Target, a bacterial DUF721 domain-containing protein: MDKLSDFLNSSLNNKGLSGATGGAVVCFWADEWGKGRFKPISYFRGVLKVSVDSASAAQELQMESHKLIKHLNLIAAQNNGPKVREIRIVNIE

Starting binder, a 115-residue nanobody (VHH), numbered sequentially: QVQLVESGGALVQPGGSLRLSCAASGFTLRNYTVRWYRQAPGKEREWVAGMLYSLGITSYEDSVKGRFTISRDDARNTVYLQMNSLKPEDTAVYYCNVHLDRDYWGQGTQVTVSS

Structure prediction before any mutation:
Amino acid sequence: MDKLSDFLNSSLNNKGLSGATGGAVVCFWADEWGKGRFKPISYFRGVLKVSVDSASAAQELQMESHKLIKHLNLIAAQNNGPKVREIRIVNIE
Amino acid sequence: QVQLVESGGALVQPGGSLRLSCAASGFTLRNYTVRWYRQAPGKEREWVAGMLYSLGITSYEDSVKGRFTISRDDARNTVYLQMNSLKPEDTAVYYCNVHLDRDYWGQGTQVTVSS
């Protein structure tokens, strides 16, 4: 495998990026984008659920959520992956 | 019981190398993202790198790209962090993390880069 995209396409030819594998990939790239500022929990049918450590972290993520969605959907378009329409904060510590 | 145990931290000179281990027990890593974090004195814990274990895809924080590499050993249920070209600013306690039903953390391993 020379590139990540080639690996993902090869691995998913029989299943596509939908289902559990596609959700795990969405969470992985959200985690990379966030650099630990929030924790991706799960993805289901366009909704990425995340947790944060504080109300201020929640506010920051809400302010940036459109950028995160755009970023994830660019990756999804490049890899025929699942789209994200909503970031939902499910736990504030 | 779910446990993560880090090891391999040491004192090294700038430019040196270390390999950290994160050994998992009580579950298999195959279904999860394994994350490395570090915490320097007086700073908040920061994300360093991650691996989506089943697919072997990896990502790195910008300051460690090209110097740090995550690998895996299915037989030992273990993830490694190879750290090359170490700098004083890499000095920190390093933690591995996995999210199952909640976040699980190891105890941490101290890496010190100093002349």

The site comprised a largely nonpolar helical surface of the target, including Leu4, Phe7, Ala24, Val25 and Phe28, bordered by acidic Asp31 and Glu32 and by a strand carrying Lys39 and Ile41. The binder's CDR2 covered the nonpolar surface, CDR1 reached Asp31, and CDR3 met the strand. All structures and binding effects were computed and would need to be confirmed by experiment. Each mutant was built on the baseline, the best design up to that point, and compared with it.

In Thr58Glu/Asp103Ile, binder Thr58 had grazed target Phe28, and binder Asp103 had formed a salt bridge with target Lys39. The mutant was predicted to be a much weaker binder and was dropped. It could not be placed reliably on the target. Isoleucine cannot pair with lysine's charge, but Glu58 may also have contributed.

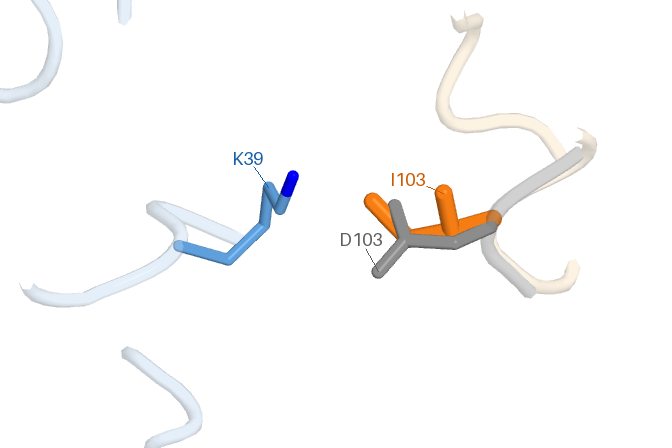
Asp103Ile near target Lys39, overlaid on the baseline pose, with the old side chain gray, the new one orange and target residues blue. Here and below, any dashes link polar atoms that lie close in one sampled model; the description keeps to bonds found in a majority of the models.

Leu55Tyr replaced a CDR2 leucine that rested against target Phe7. The computed effect on binding was unfavorable, and leucine stayed. No dependable pose emerged, possibly because the longer, rigid phenol ring did not fit where a compact aliphatic group had.

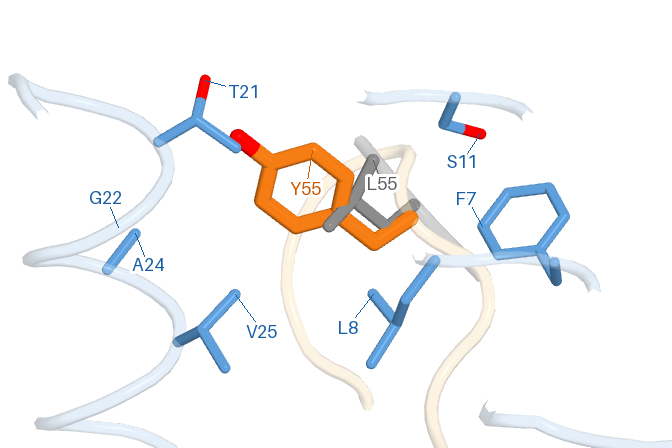
Leu55Tyr overlaid on the baseline pose, near target Phe7, Leu8, Thr21 and Val25.

Leu52Phe/His99Arg altered the binder's contacts with target Ala24, Val25 and Phe28 (Leu52) and with Ile41 (His99). The mutant performed far worse than the baseline in the prediction and was discarded. Its placement was uncertain. Phenylalanine may have crowded the helix, or arginine may have suited nonpolar Ile41 poorly.

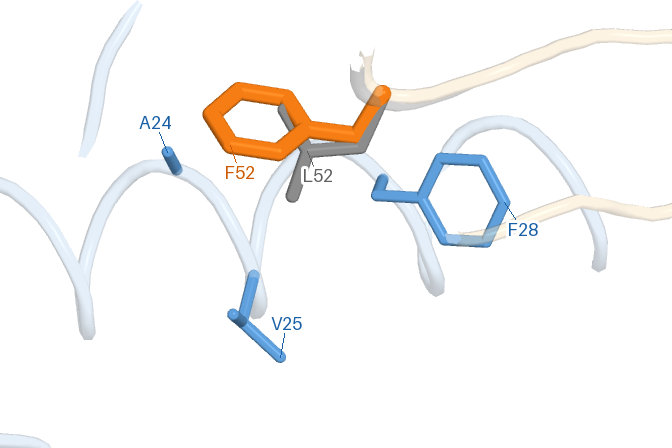
Leu52Phe overlaid on the baseline pose, with target Ala24, Val25 and Phe28.

Arg35Asn/Thr58Lys changed the CDR1 arginine that formed a salt bridge with target Asp31, along with the threonine at the edge of target Phe28. This mutant was modelled as a weaker binder and was not kept. No trustworthy complex resulted. Short, neutral asparagine could not have preserved the ion pair, although its effect was not separable from that of Lys58.

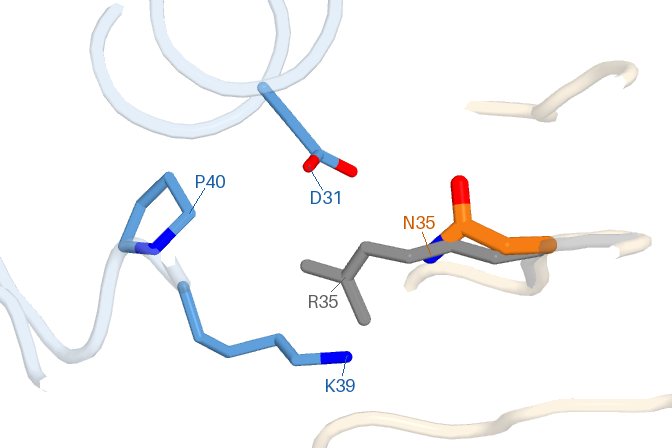
Arg35Asn overlaid on the baseline pose, with target Asp31, Lys39 and Pro40.

Arg35His changed only the binder's partner for target Asp31. Its predicted effect was unfavorable, so arginine remained. The binding mode was unresolved. Histidine is shorter and mostly uncharged at neutral pH, which suggested that this position needed arginine's reach, its charge or both.

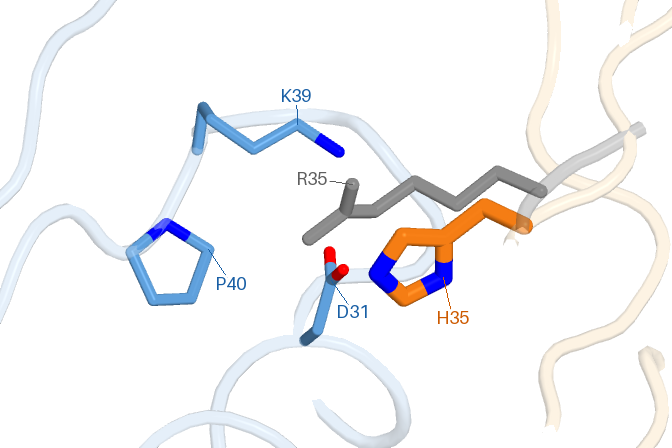
Arg35His with target Asp31, Lys39 and Pro40.

In Thr33Trp/Leu52Tyr, binder Thr33 had lightly touched target Phe28 and Asp31, while Leu52 had sat against Ala24, Val25 and Phe28. The mutant was computed to perform far worse than the baseline and was set aside. It had no well-defined pose. Both new rings would have faced the same helix, and either might have held the binder away from it.

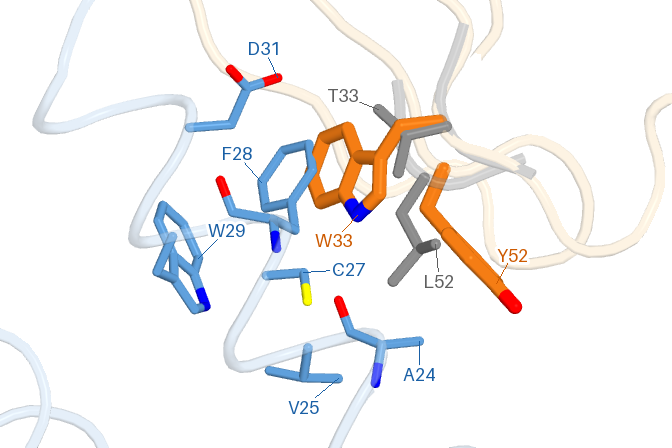
Thr33Trp/Leu52Tyr overlaid on the baseline pose, with target Ala24, Val25, Phe28 and Asp31.

Arg35Trp/Thr58Phe put aromatic residues in place of the binder's salt bridge to target Asp31 and its marginal contact with Phe28. A weaker binder was predicted, leaving the baseline unchanged. The complex could not be modelled with confidence. The result was consistent with a need for the Arg35 ion pair, though Phe58 may have shared the cost.

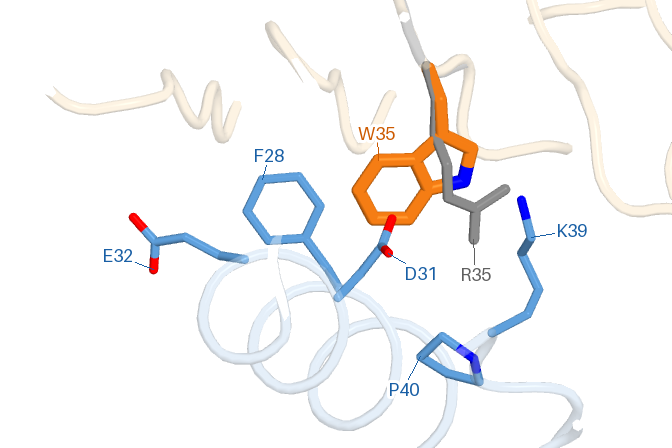
Arg35Trp overlaid on the baseline pose, with target Asp31, Lys39 and Pro40.

Leu55Ile/Ile57Leu exchanged isomers in CDR2, where Leu55 had contacted target Phe7 and Ile57 had contacted Leu4 and Phe28. The computed effect was favorable, and the mutant became the baseline. Ile55 still met Phe7, while Leu57 kept the earlier contacts and added Phe7, Leu8 and Trp29. Branching farther from the backbone probably let residue 57 fill this nonpolar patch more fully, although the substitutions were not tested separately.

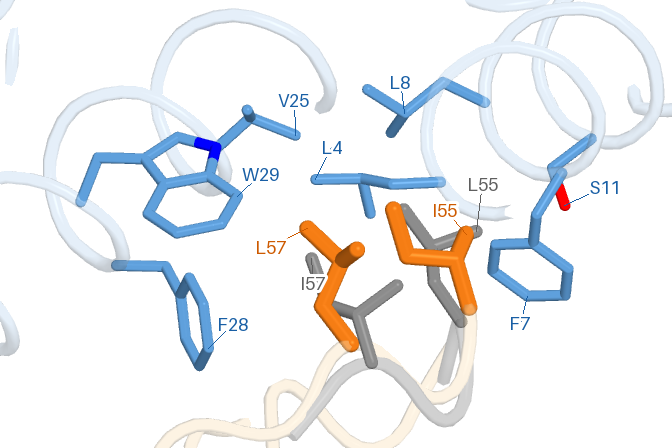
Leu55Ile/Ile57Leu with target Leu4, Phe7, Leu8, Phe28 and Trp29.

Thr58Asn replaced the binder threonine that only brushed target Phe28. The mutant was predicted to perform worse than the baseline, and threonine was retained. Asn58 touched Phe28 just as lightly, and binder Arg35 gained a contact with target Lys39. These contacts did not clearly explain the loss; β-branched threonine may have better supported the binder's own strand.

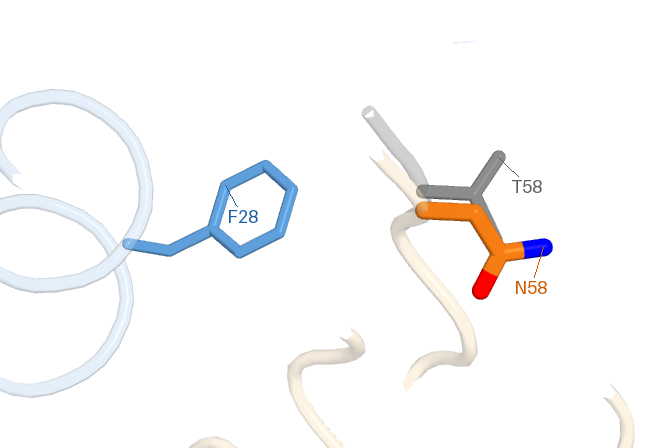
Thr58Asn with target Phe28.

Ile55Leu/Asp103Asn restored the original leucine beside target Phe7 and neutralized the aspartate paired with target Lys39. The mutant was computed to bind more weakly and was not adopted. The pose shifted: Leu55 still lay against Phe7, but Asn103 merely skimmed Pro40 and Ile41. The lost salt bridge was a plausible cause, though the reversion at 55 could also have mattered.

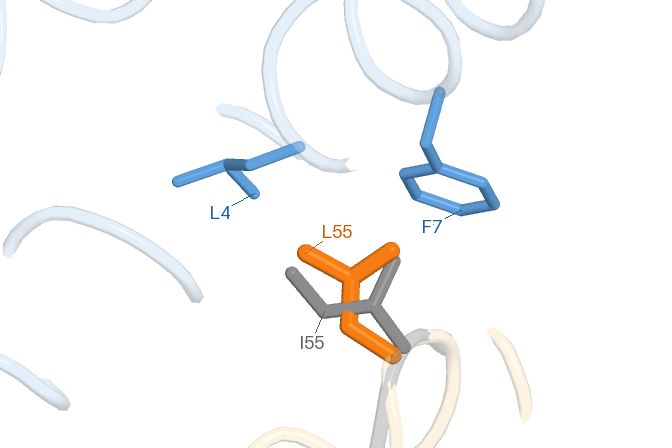
Ile55Leu with target Leu4 and Phe7, the previous binder overlaid on the new pose.

Leu57Gly removed the binder side chain that contacted target Leu4, Phe7, Leu8, Phe28 and Trp29. The predicted effect was strongly unfavorable, and leucine was kept. No reliable pose was found. Glycine would have left the patch uncovered and loosened the backbone, pointing to Leu57 as a hydrophobic anchor.

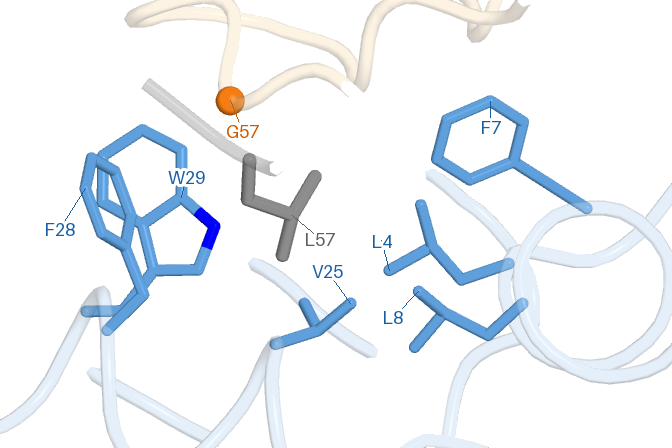
Leu57Gly with target Leu4, Phe7, Leu8, Phe28 and Trp29.

Leu52Phe/Ile55Trp enlarged two CDR2 residues, the first lying on target Ala24, Val25 and Phe28 and the second on Phe7. In the prediction, the mutant performed far worse than the baseline, and it was dropped. Its position on the target was uncertain. As with earlier aromatics at these positions, crowding seemed likely, but neither ring could be singled out.

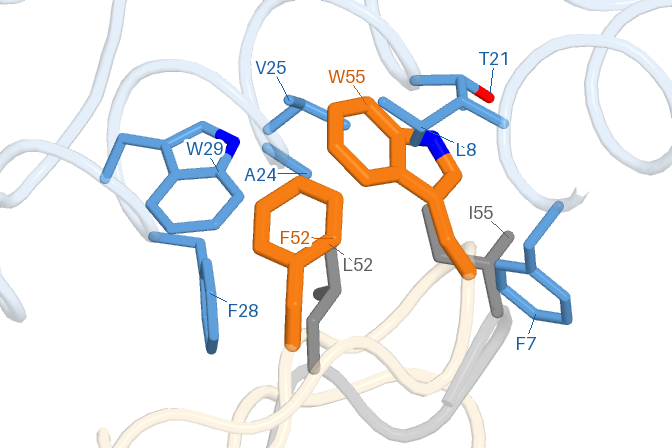
Leu52Phe/Ile55Trp overlaid on the baseline pose, with target Phe7, Ala24, Val25 and Phe28.

Thr33Val exchanged a hydroxyl for a methyl group on a CDR1 residue that made only slight contact with target Asp31. The mutant was predicted to be a much stronger binder and became the baseline. The pose shifted, and Val33 packed against target Ala24, Cys27 and Phe28. Binder Arg35 gained a hydrogen bond to the Pro40 backbone and Tyr37 packed against Lys39, although binder Glu44 came near the like-charged target Asp53. A nonpolar group of threonine's size probably allowed closer seating on the helix without burying a hydroxyl.

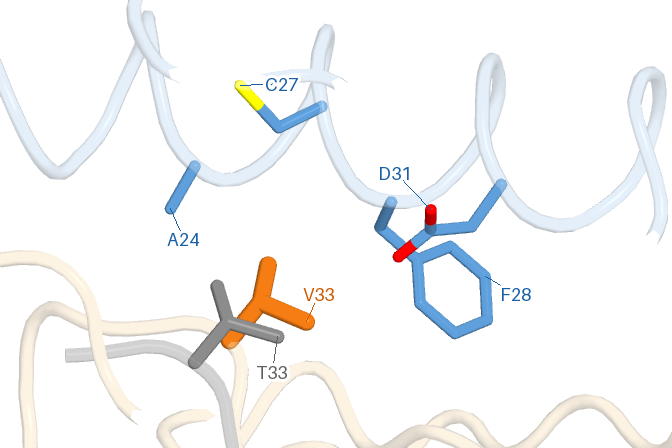
Thr33Val with target Ala24, Cys27, Phe28 and Asp31.

In Gly50Ser/His99Val, binder Gly50 had scarcely reached target Phe28, and His99 had rested on target Ile41. The modelled effect was favorable, and both substitutions were carried forward. Ser50 packed against Phe28 and Asp31 and hydrogen-bonded to Asp31, Val99 kept the Ile41 contact, and binder Asn31 gained a hydrogen bond to target Thr21. Serine may have filled a small gap, and valine may have matched nonpolar Ile41 better, but their contributions were not isolated.

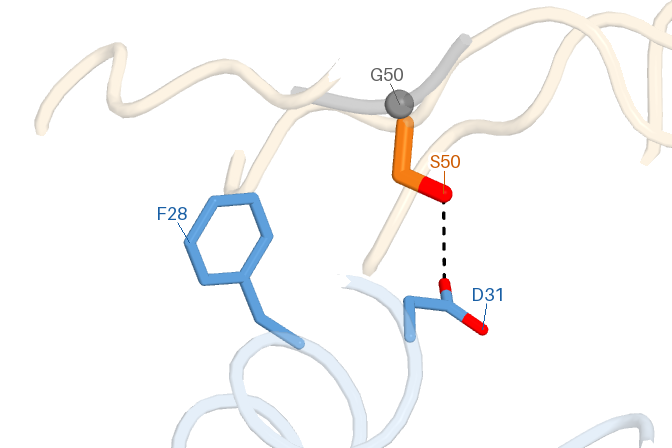
Gly50Ser with target Phe28 and Asp31.

Asn31Trp/Val33Met changed the binder asparagine bonded to target Thr21 and the valine seated on Ala24, Cys27 and Phe28. The mutant was predicted to perform far worse than the baseline and was discarded. No convincing pose was obtained. Tryptophan probably forfeited the hydrogen bond, and methionine may have been too long for valine's space; either could have accounted for the result.

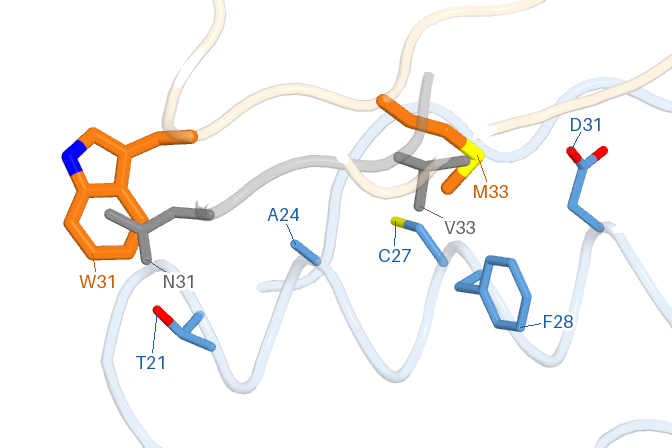
Asn31Trp/Val33Met with target Thr21, Ala24, Cys27 and Phe28.

Ser59Gly removed a CDR2 side chain at a position that packed against target Phe28 and Glu32 and hydrogen-bonded to Glu32. The mutant was computed to be a weaker binder, and serine stayed. Gly59 made a backbone hydrogen bond to Glu32 but lost the packing, which suggested that even this small side chain contributed.

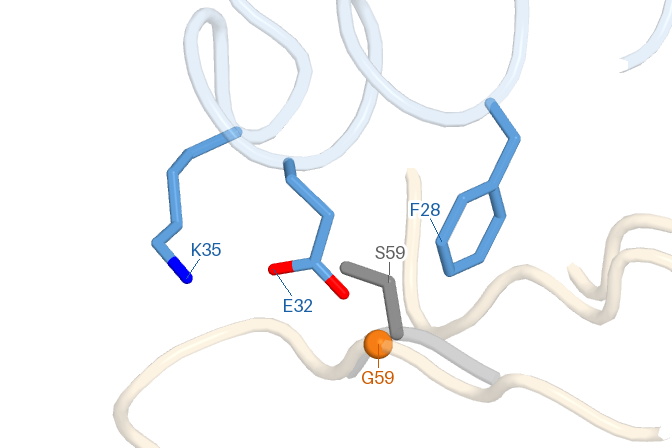
Ser59Gly with target Phe28, Glu32 and Lys35.

The best design overall was Thr33Val/Gly50Ser/Leu55Ile/Ile57Leu/His99Val. It was predicted to bind far better than the starting nanobody, with a confidently modelled interface.

Final sequence: QVQLVESGGALVQPGGSLRLSCAASGFTLRNYVVRWYRQAPGKEREWVASMLYSIGLTSYEDSVKGRFTISRDDARNTVYLQMNSLKPEDTAVYYCNVVLDRDYWGQGTQVTVSS

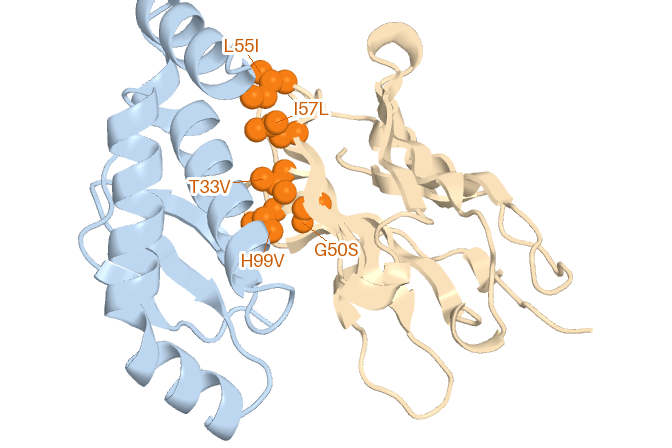
The final complex, with the target pale blue, the binder pale orange and side chains that differ from the start shown as orange spheres.

The predictions favored compact aliphatic side chains on the target's nonpolar helical surface. In the final model, binder Val33 lay on Ala24, Cys27 and Phe28, Leu52 on Ala24, Val25 and Phe28, Ile55 on Leu4 and Phe7, and Leu57 on Phe28 and Trp29. Val99 covered Ile41 on the strand.

Around this core, the predictions favored complementary charges and small polar residues: binder Arg35 and Ser50 for target Asp31, Asp103 for Lys39, Ser59 for Glu32 and Asn31 for Thr21. They disfavored aromatic residues at binder positions 33, 52 and 55, glycine at 57 or 59, loss of either salt bridge, and replacement of Thr58. Among the aromatic substitutions, only Leu55Tyr was tested alone, and Asp103 was never changed alone, so the evidence against rings at 33 and 52 and against replacing Asp103 was less direct.